An arginine in a loop near the C terminus was the most distinctive residue of this site on a 2'-5' RNA ligase family protein. Aromatic and aliphatic residues followed it along the loop, and a neighbouring helix offered both hydrophobic and charged side chains. All structures and binding effects here were computational predictions, with no experimental measurements behind them.

Target sequence: MSSINFSIIALPKLERELDFIQLRERYAPTLIQLDPHIRITQPWVPAELGEVMMAIEFVSQLRKKLSPLAFSAENWQAAGELIIGPITQGTTELLAIREKITGAEPLSLLKPDIDNALSLILFRVPVDQERARAVAEANRIGRTLGVVDSLILIRTLPDGTWHRVARFPFGVGRVDFYEPLIL

Starting minibinder, 65 residues: MYILREVISEDGRVVAVLVDEDGDPPEDNDAEDLWLEMLLAAGEIPEGRYTEEEAVRIVEDFKAR

Here is the predicted structure of the unmutated complex.
């Protein structure tokens, strides 16, 4: 049974954003899901609220030292029900961010997730045949450039629905909360 | 002196902020400010005024739990 979990993602600004949003609407019009995003951390289940607060504090200090980060993604492919594209430029910088966050408590206490390669996740298509068509169309759209200028803390419920909890702008700016902090 | 308020943004989000005596939030939040804002957002402390000594004690007590 899944527990409530947290994760940190990037929600980038994409060169070809409208193309990928239209593709999602064509192949998954009824699913509510995140806009294209990059998974920064593995999901984790905090032992107590204080662990989430420690993570928020660490990320808030880290993001003050970061600048907007350009990247590219291409070679769209299925990964389970997801359509993803490996990140082909910007990998070193994004991995450095991941390593800093996952090297600090509480996440440093977690067993590393071996399937967390850096990719831009476009959207999920549950039906195999439709997913294959969506992958083909994504590859006709081709490579996208993007910019990461913030991180987002996500809270995911056992049924898979998600909520944005906090936003961490790179550089100058305030950490904003989208909802009360709860487990 | 810390003044904590809950603010509702234009899109309906609840934002917990420290404000100055004029009601203006700072452009960023340092670690001490952020902890108070998190505790407010978690419902662990109410809106209100806190001295620096109170703020330090409140955060330290929560972390020790």
């Amino acid at each position: 049974m899944s527990s409530i979990n947290f994760s940190i993602i990037a929600l980038p600004k994409l060169e070809r954003e409208l193309d990928f949003i239209q593709l999602r609407e064509r192949y998954a019009p009824t699913l509510i899901q995140l806009d294209p995003h990059i998974r920064i951390t593995q999901p984790w289940v905090p032992a107590e609220l204080g662990e989430v607060m420690m993570a928020i504090e660490f990320v808030s200090q880290l993001r003050k030292k970061l600048s907007p980060l350009a990247f590219s993604a291409e070679n769209w492919q299925a990964a389970g029900e997801l359509i993803i594209g490996p990140i082909t430029q910007g990998t070193t910088e994004l991995l450095a961010i991941r390593e800093k966050i996952t090297g600090a408590e509480p996440l440093s206490l977690l067993k590393p997730d071996i399937d967390n390669a850096l990719s831009l996740i476009l959207f999920r298509v549950p039906v195999d045949q439709e997913r294959a068509r969506a992958v083909a169309e994504a590859n006709r759209i081709g490579r996208t450039l993007g910019v990461v200028d913030s991180l987002i803390l996500i809270r995911t419920l056992p049924d898979g629905t998600w909520h944005r909890v906090a936003r961490f702008p790179f550089g100058v700016g305030r950490v904003d909360f989208y909802e009360p902090l709860i487990l | 002196m810390y003044i904590l308020r809950e603010v509702i943004s234009e899109d309906g989000r609840v934002v917990a902020v420290l404000v100055d005596e004029d009601g203006d939030p700072p452009e960023d939040n340092d670690a001490e400010d952020l902890w108070l804002e998190m505790l407010l957002a978690a419902g662990e402390i109410p809106e209100g005024r806190y001295t620096e000594e109170e703020a330090v004690r409140i955060v330290e007590d929560f972390k020790a739990r």

At the start, a binder loop ran past that arginine, Arg174, while the binder's first helix lay against target Met53, Ile56, Phe177 and Leu181. Each step made one or more swaps in the best design so far, the incumbent.

## Step 1: Positions 26 and 31

Pro26Ser + Ala31Lys outperformed the starting design in silico and became the incumbent. Serine kept proline's backbone hydrogen bond to target Arg174, whereas lysine, in the same binder loop, gave up alanine's packing against target Glu57. Elsewhere, binder Val15 came to rest on target Phe177, and binder Glu6 approached the like-charged target Glu179. Neither swapped residue gained a contact, so the cause was unclear and neither could take the credit alone.

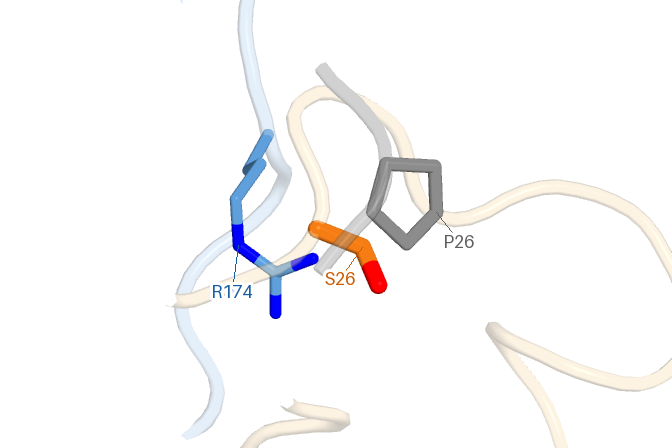
Pro26Ser beside target Arg174, with the old side chain in gray, the new one in orange and the target in blue. In every panel, a dashed line is a polar contact in that particular model; the text follows the consensus of the predictions, so the two can differ.

## Step 2: Position 42

With Ala42Gly, predicted binding was far weaker. The alanine, in the first helix, had packed against target Leu181, and the variant could not be placed reliably on the target. Glycine removes a methyl group and makes a helix more flexible, so either effect may have contributed.

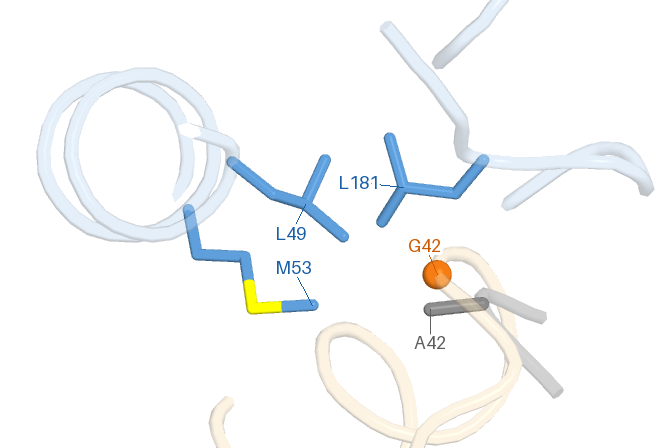
Ala42Gly, with the variant laid onto the earlier design's pose, near target Leu49, Met53 and Leu181.

## Step 3: Positions 26 and 27

Ser26Pro + Glu27Asp underperformed the incumbent in silico. The restored proline kept the loop's backbone hydrogen bond to target Arg174, and aspartate added a backbone bond to that residue, which glutamate had only grazed. Binder Leu34 lost its packing on target Glu57 as binder Lys31 moved against it. These contacts did not explain the decline, and the swaps' effects could not be separated.

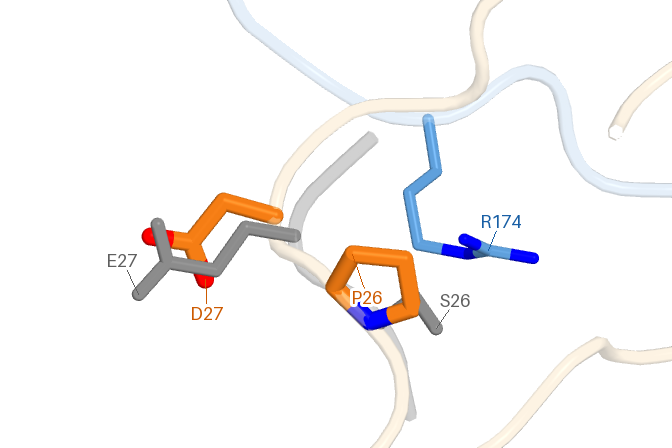
Ser26Pro + Glu27Asp next to target Arg174.

## Step 4: Position 18

Leu18Val made predicted binding stronger and was carried forward. This residue in the binder's second strand hardly reached target Arg174 in either form. However, binder Pro25 now packed against the arginine, and binder Ser26 gained a side-chain hydrogen bond to it. Valine's branched side chain suits strands, so it may have helped indirectly by settling the fold beside the loop.

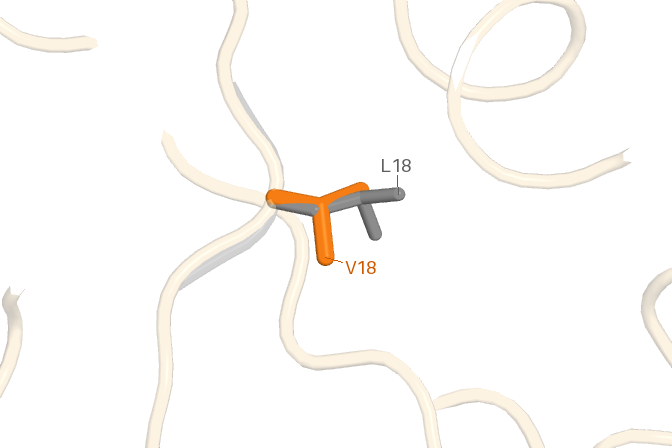
Leu18Val, with no target residue close enough to be drawn.

## Step 5: Position 6

Glu6Arg left predicted binding essentially unchanged, and the incumbent stayed. In the first strand, arginine turned a like-charge encounter with target Glu179 into a salt bridge, while binder Arg13 lost its hydrogen bond to the backbone of target Arg164. The changes may have cancelled, or the new charge pair may have been worth little in competition with water.

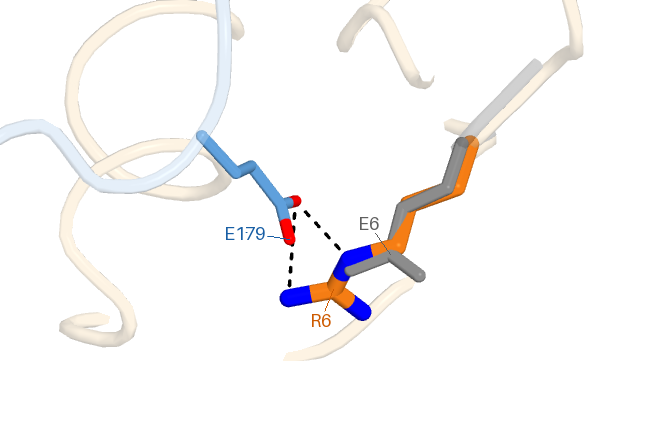
Glu6Arg alongside target Glu179.

## Step 6: Position 63

Predicted binding was weaker after Lys63Asp. The lysine, in the binder's second helix, had just brushed target Glu57, and aspartate made no lasting target contact. Placing a negative charge near that glutamate was plausibly unfavorable, although binder Arg13 also lost its bond to the backbone of target Arg164.

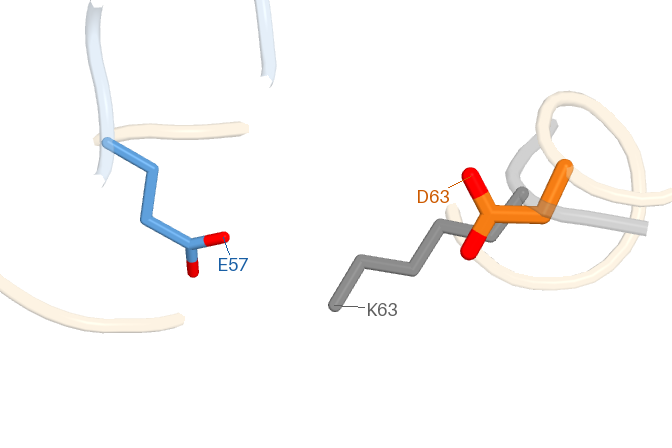
Lys63Asp near target Glu57.

## Step 7: Position 9

Ser9Asn outperformed the incumbent in silico and replaced it. Serine, in the first strand, had scarcely met target Tyr178, whereas asparagine hydrogen-bonded to its backbone. The longer amide side chain probably supplied the reach. Binder Arg13 also formed a salt bridge with target Glu179 as binder Glu6 withdrew, and binder Asp30 gained contacts with target Gln61 and Lys64.

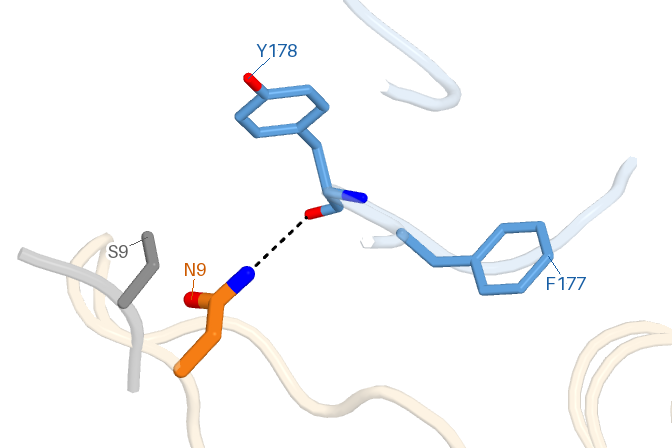
Ser9Asn with target Phe177 and Tyr178.

## Step 8: Position 29

Asn29Gln performed on a par with the incumbent in silico and was not kept. Both amides packed against target Arg174 and Val175 and hydrogen-bonded to the valine's backbone, so this loop position seemed to tolerate extra length. Binder Asp30 lost its contacts with target Gln61 and Lys64 at no evident cost, suggesting they were dispensable.

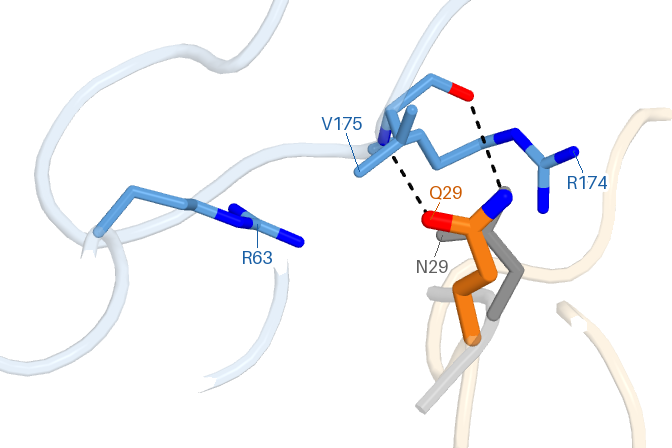
Asn29Gln among target Arg63, Arg174 and Val175.

## Step 9: Positions 28 and 34

Asp28Gly + Leu34Met gave much weaker predicted binding. Glycine preserved the loop's backbone hydrogen bond to target Arg174. In the first helix, methionine still touched target Phe177 but exchanged target Val175 for Glu57, and the bridge from binder Arg13 to target Glu179 disappeared. A floppier loop or a poorer hydrophobic fit could have been responsible, but neither swap was tested alone.

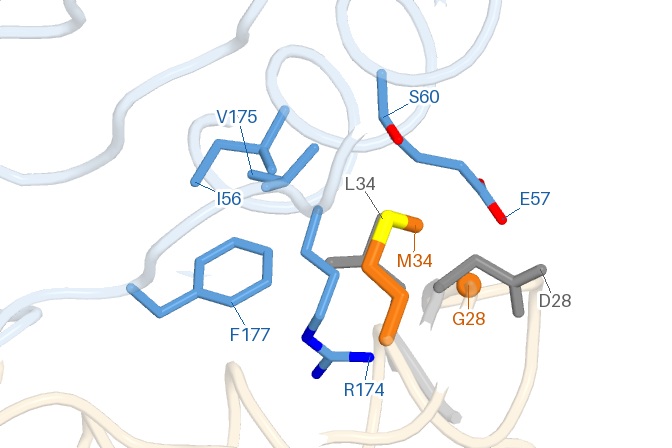
Asp28Gly + Leu34Met with target Ile56, Glu57, Ser60, Arg174, Val175 and Phe177.

## Step 10: Positions 16 and 32

Ala16Pro + Glu32Leu made no appreciable difference to predicted binding, so the incumbent remained. Proline, in the second strand, packed against target Phe177, which alanine had only skimmed. Position 32, in the first helix, had no stable target contact before or after. Binder Asp28 gained a salt bridge with target Lys64, while binder Lys63 lost the one it had by then formed with target Glu57, perhaps an even trade.

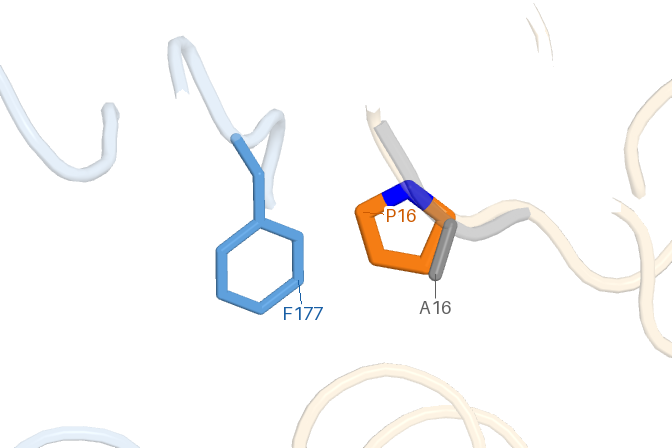
Ala16Pro beside target Phe177.

## Step 11: Positions 35 and 37

Trp35Arg + Glu37Leu underperformed by a wide margin in silico. Both sat in the first helix. Tryptophan had covered target Met53 and Glu57 and hydrogen-bonded to the glutamate; arginine formed a salt bridge with Glu57 but left Met53. Leucine traded glutamate's salt bridge with target Arg174 for packing on target Phe177. The new contacts apparently could not replace a broad aromatic surface and a well-placed acid, though each swap's share was unresolved.

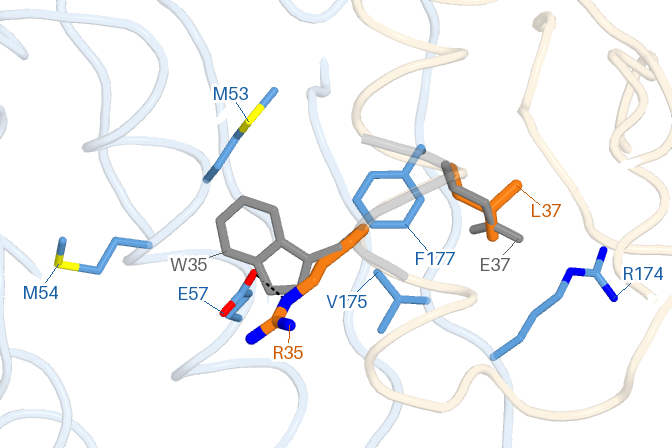
Trp35Arg + Glu37Leu with target Met53, Met54, Glu57, Arg174, Val175 and Phe177.

## Step 12: Position 13

Arg13Asp weakened predicted binding. Reversing this charge in the second strand removed the salt bridge to target Glu179 and created one to target Arg164, along with packing on target Tyr178. Binder Glu6 again sat close to target Glu179. That acid had thus exchanged a positive partner for a negative neighbour, which may have outweighed the gains.

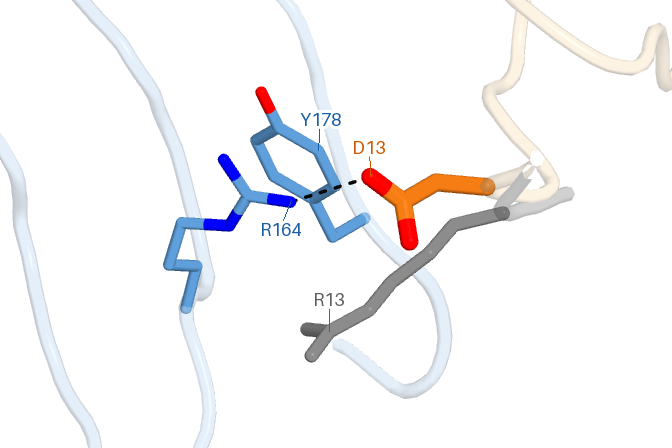
Arg13Asp, with the old binder laid onto the new pose, near target Arg164 and Tyr178.

## Step 13: Positions 26 and 29

For Ser26Phe + Asn29Asp, predicted binding was far weaker. Phenylalanine lost serine's hydrogen bonding to target Arg174. Aspartate left target Arg174 and Val175 for a salt bridge with target Arg63 and a backbone hydrogen bond to target Lys64. Unlike an amide, a carboxylate cannot donate a hydrogen bond, which could explain its departure from Val175. The bulky ring might equally have disturbed the binder loop.

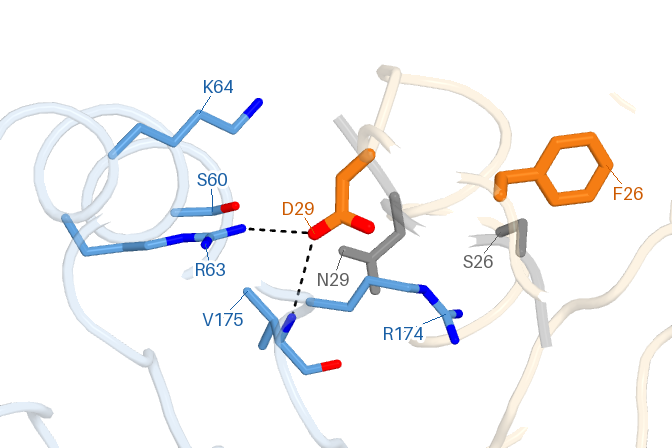
Ser26Phe + Asn29Asp with target Ser60, Arg63, Lys64, Arg174 and Val175.

## Step 14: Position 37

Glu37Pro underperformed the incumbent in silico. Like leucine in step 11, proline packed against target Phe177 and forfeited the salt bridge to target Arg174. That shared loss pointed to a preference for an acid here, although proline could also have strained the helix, and binder Arg13 lost its bridge to target Glu179.

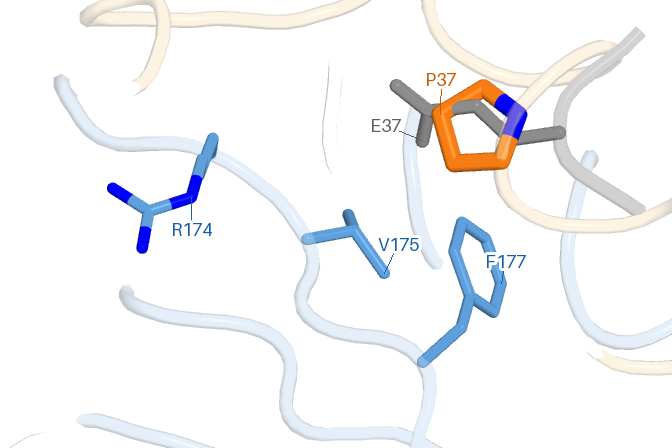
Glu37Pro near target Arg174, Val175 and Phe177.

## Step 15: Position 16

Ala16Pro alone roughly matched the incumbent in silico and was not adopted. Proline again made fuller contact than alanine with target Phe177, while binder Phe62 slipped off target Gly50. Together with step 10, this suggested that extra packing from this strand position brought no net benefit.

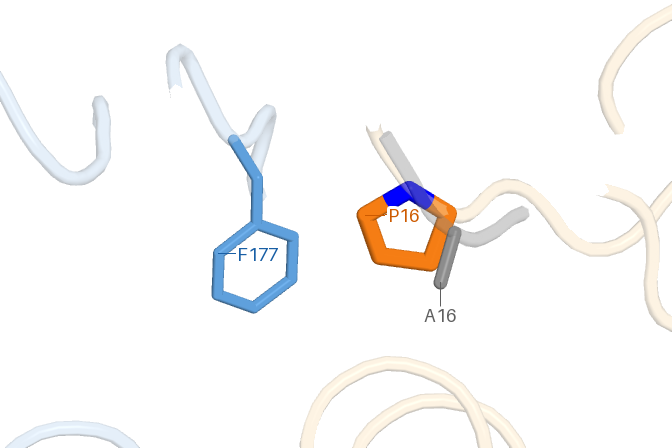
Ala16Pro with target Phe177.

## Step 16: Position 26

Predicted binding held steady with Ser26Gln, leaving the incumbent in place. Glutamine kept the backbone hydrogen bond to target Arg174 but lacked serine's side-chain bond. The backbone contact therefore looked more important than the hydroxyl, although a new salt bridge from binder Asp30 to target Arg63 may have compensated.

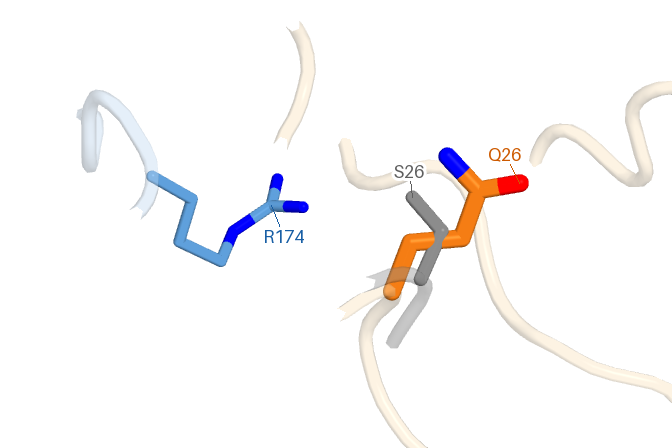
Ser26Gln beside target Arg174.

## The final design

The best design came from step 7 and carried Ser9Asn + Leu18Val + Pro26Ser + Ala31Lys. It far outperformed the start in silico, and its interface was modelled with confidence.

Final sequence: MYILREVINEDGRVVAVVVDEDGDPSEDNDKEDLWLEMLLAAGEIPEGRYTEEEAVRIVEDFKAR

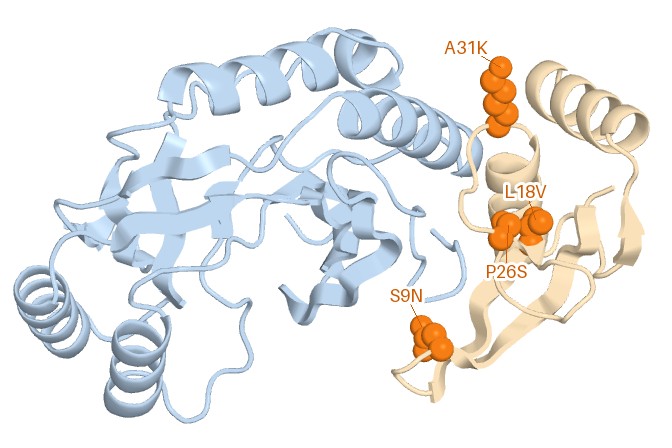
The whole final complex, with the target in pale blue, the binder in pale orange and side chains that differ from the start as orange spheres.

The predictions favored a hydrophobic helix face, with binder Leu34 against target Val175 and Phe177, and binder Trp35 across target Met53 and Glu57. Binder Met38, Leu39 and Phe62 also packed on target Met53, though they were never varied. Around target Arg174, they favored an acid at binder position 37, a backbone hydrogen bond from position 26 and an amide at 29. In the binder's strands, they preferred asparagine at 9 for the backbone of target Tyr178, arginine at 13 for target Glu179, and valine at 18, probably as structural support.

On the binder, the predictions argued against glycine at 42, proline at 37 and aspartate at 13 or 63. They also disfavored Ser26Pro + Glu27Asp and, much more sharply, Asp28Gly + Leu34Met, Trp35Arg + Glu37Leu and Ser26Phe + Asn29Asp. A new salt bridge was no guarantee of stronger predicted binding: the favored designs kept the hydrophobic patch covered and the polar contacts with the target's arginine loop intact.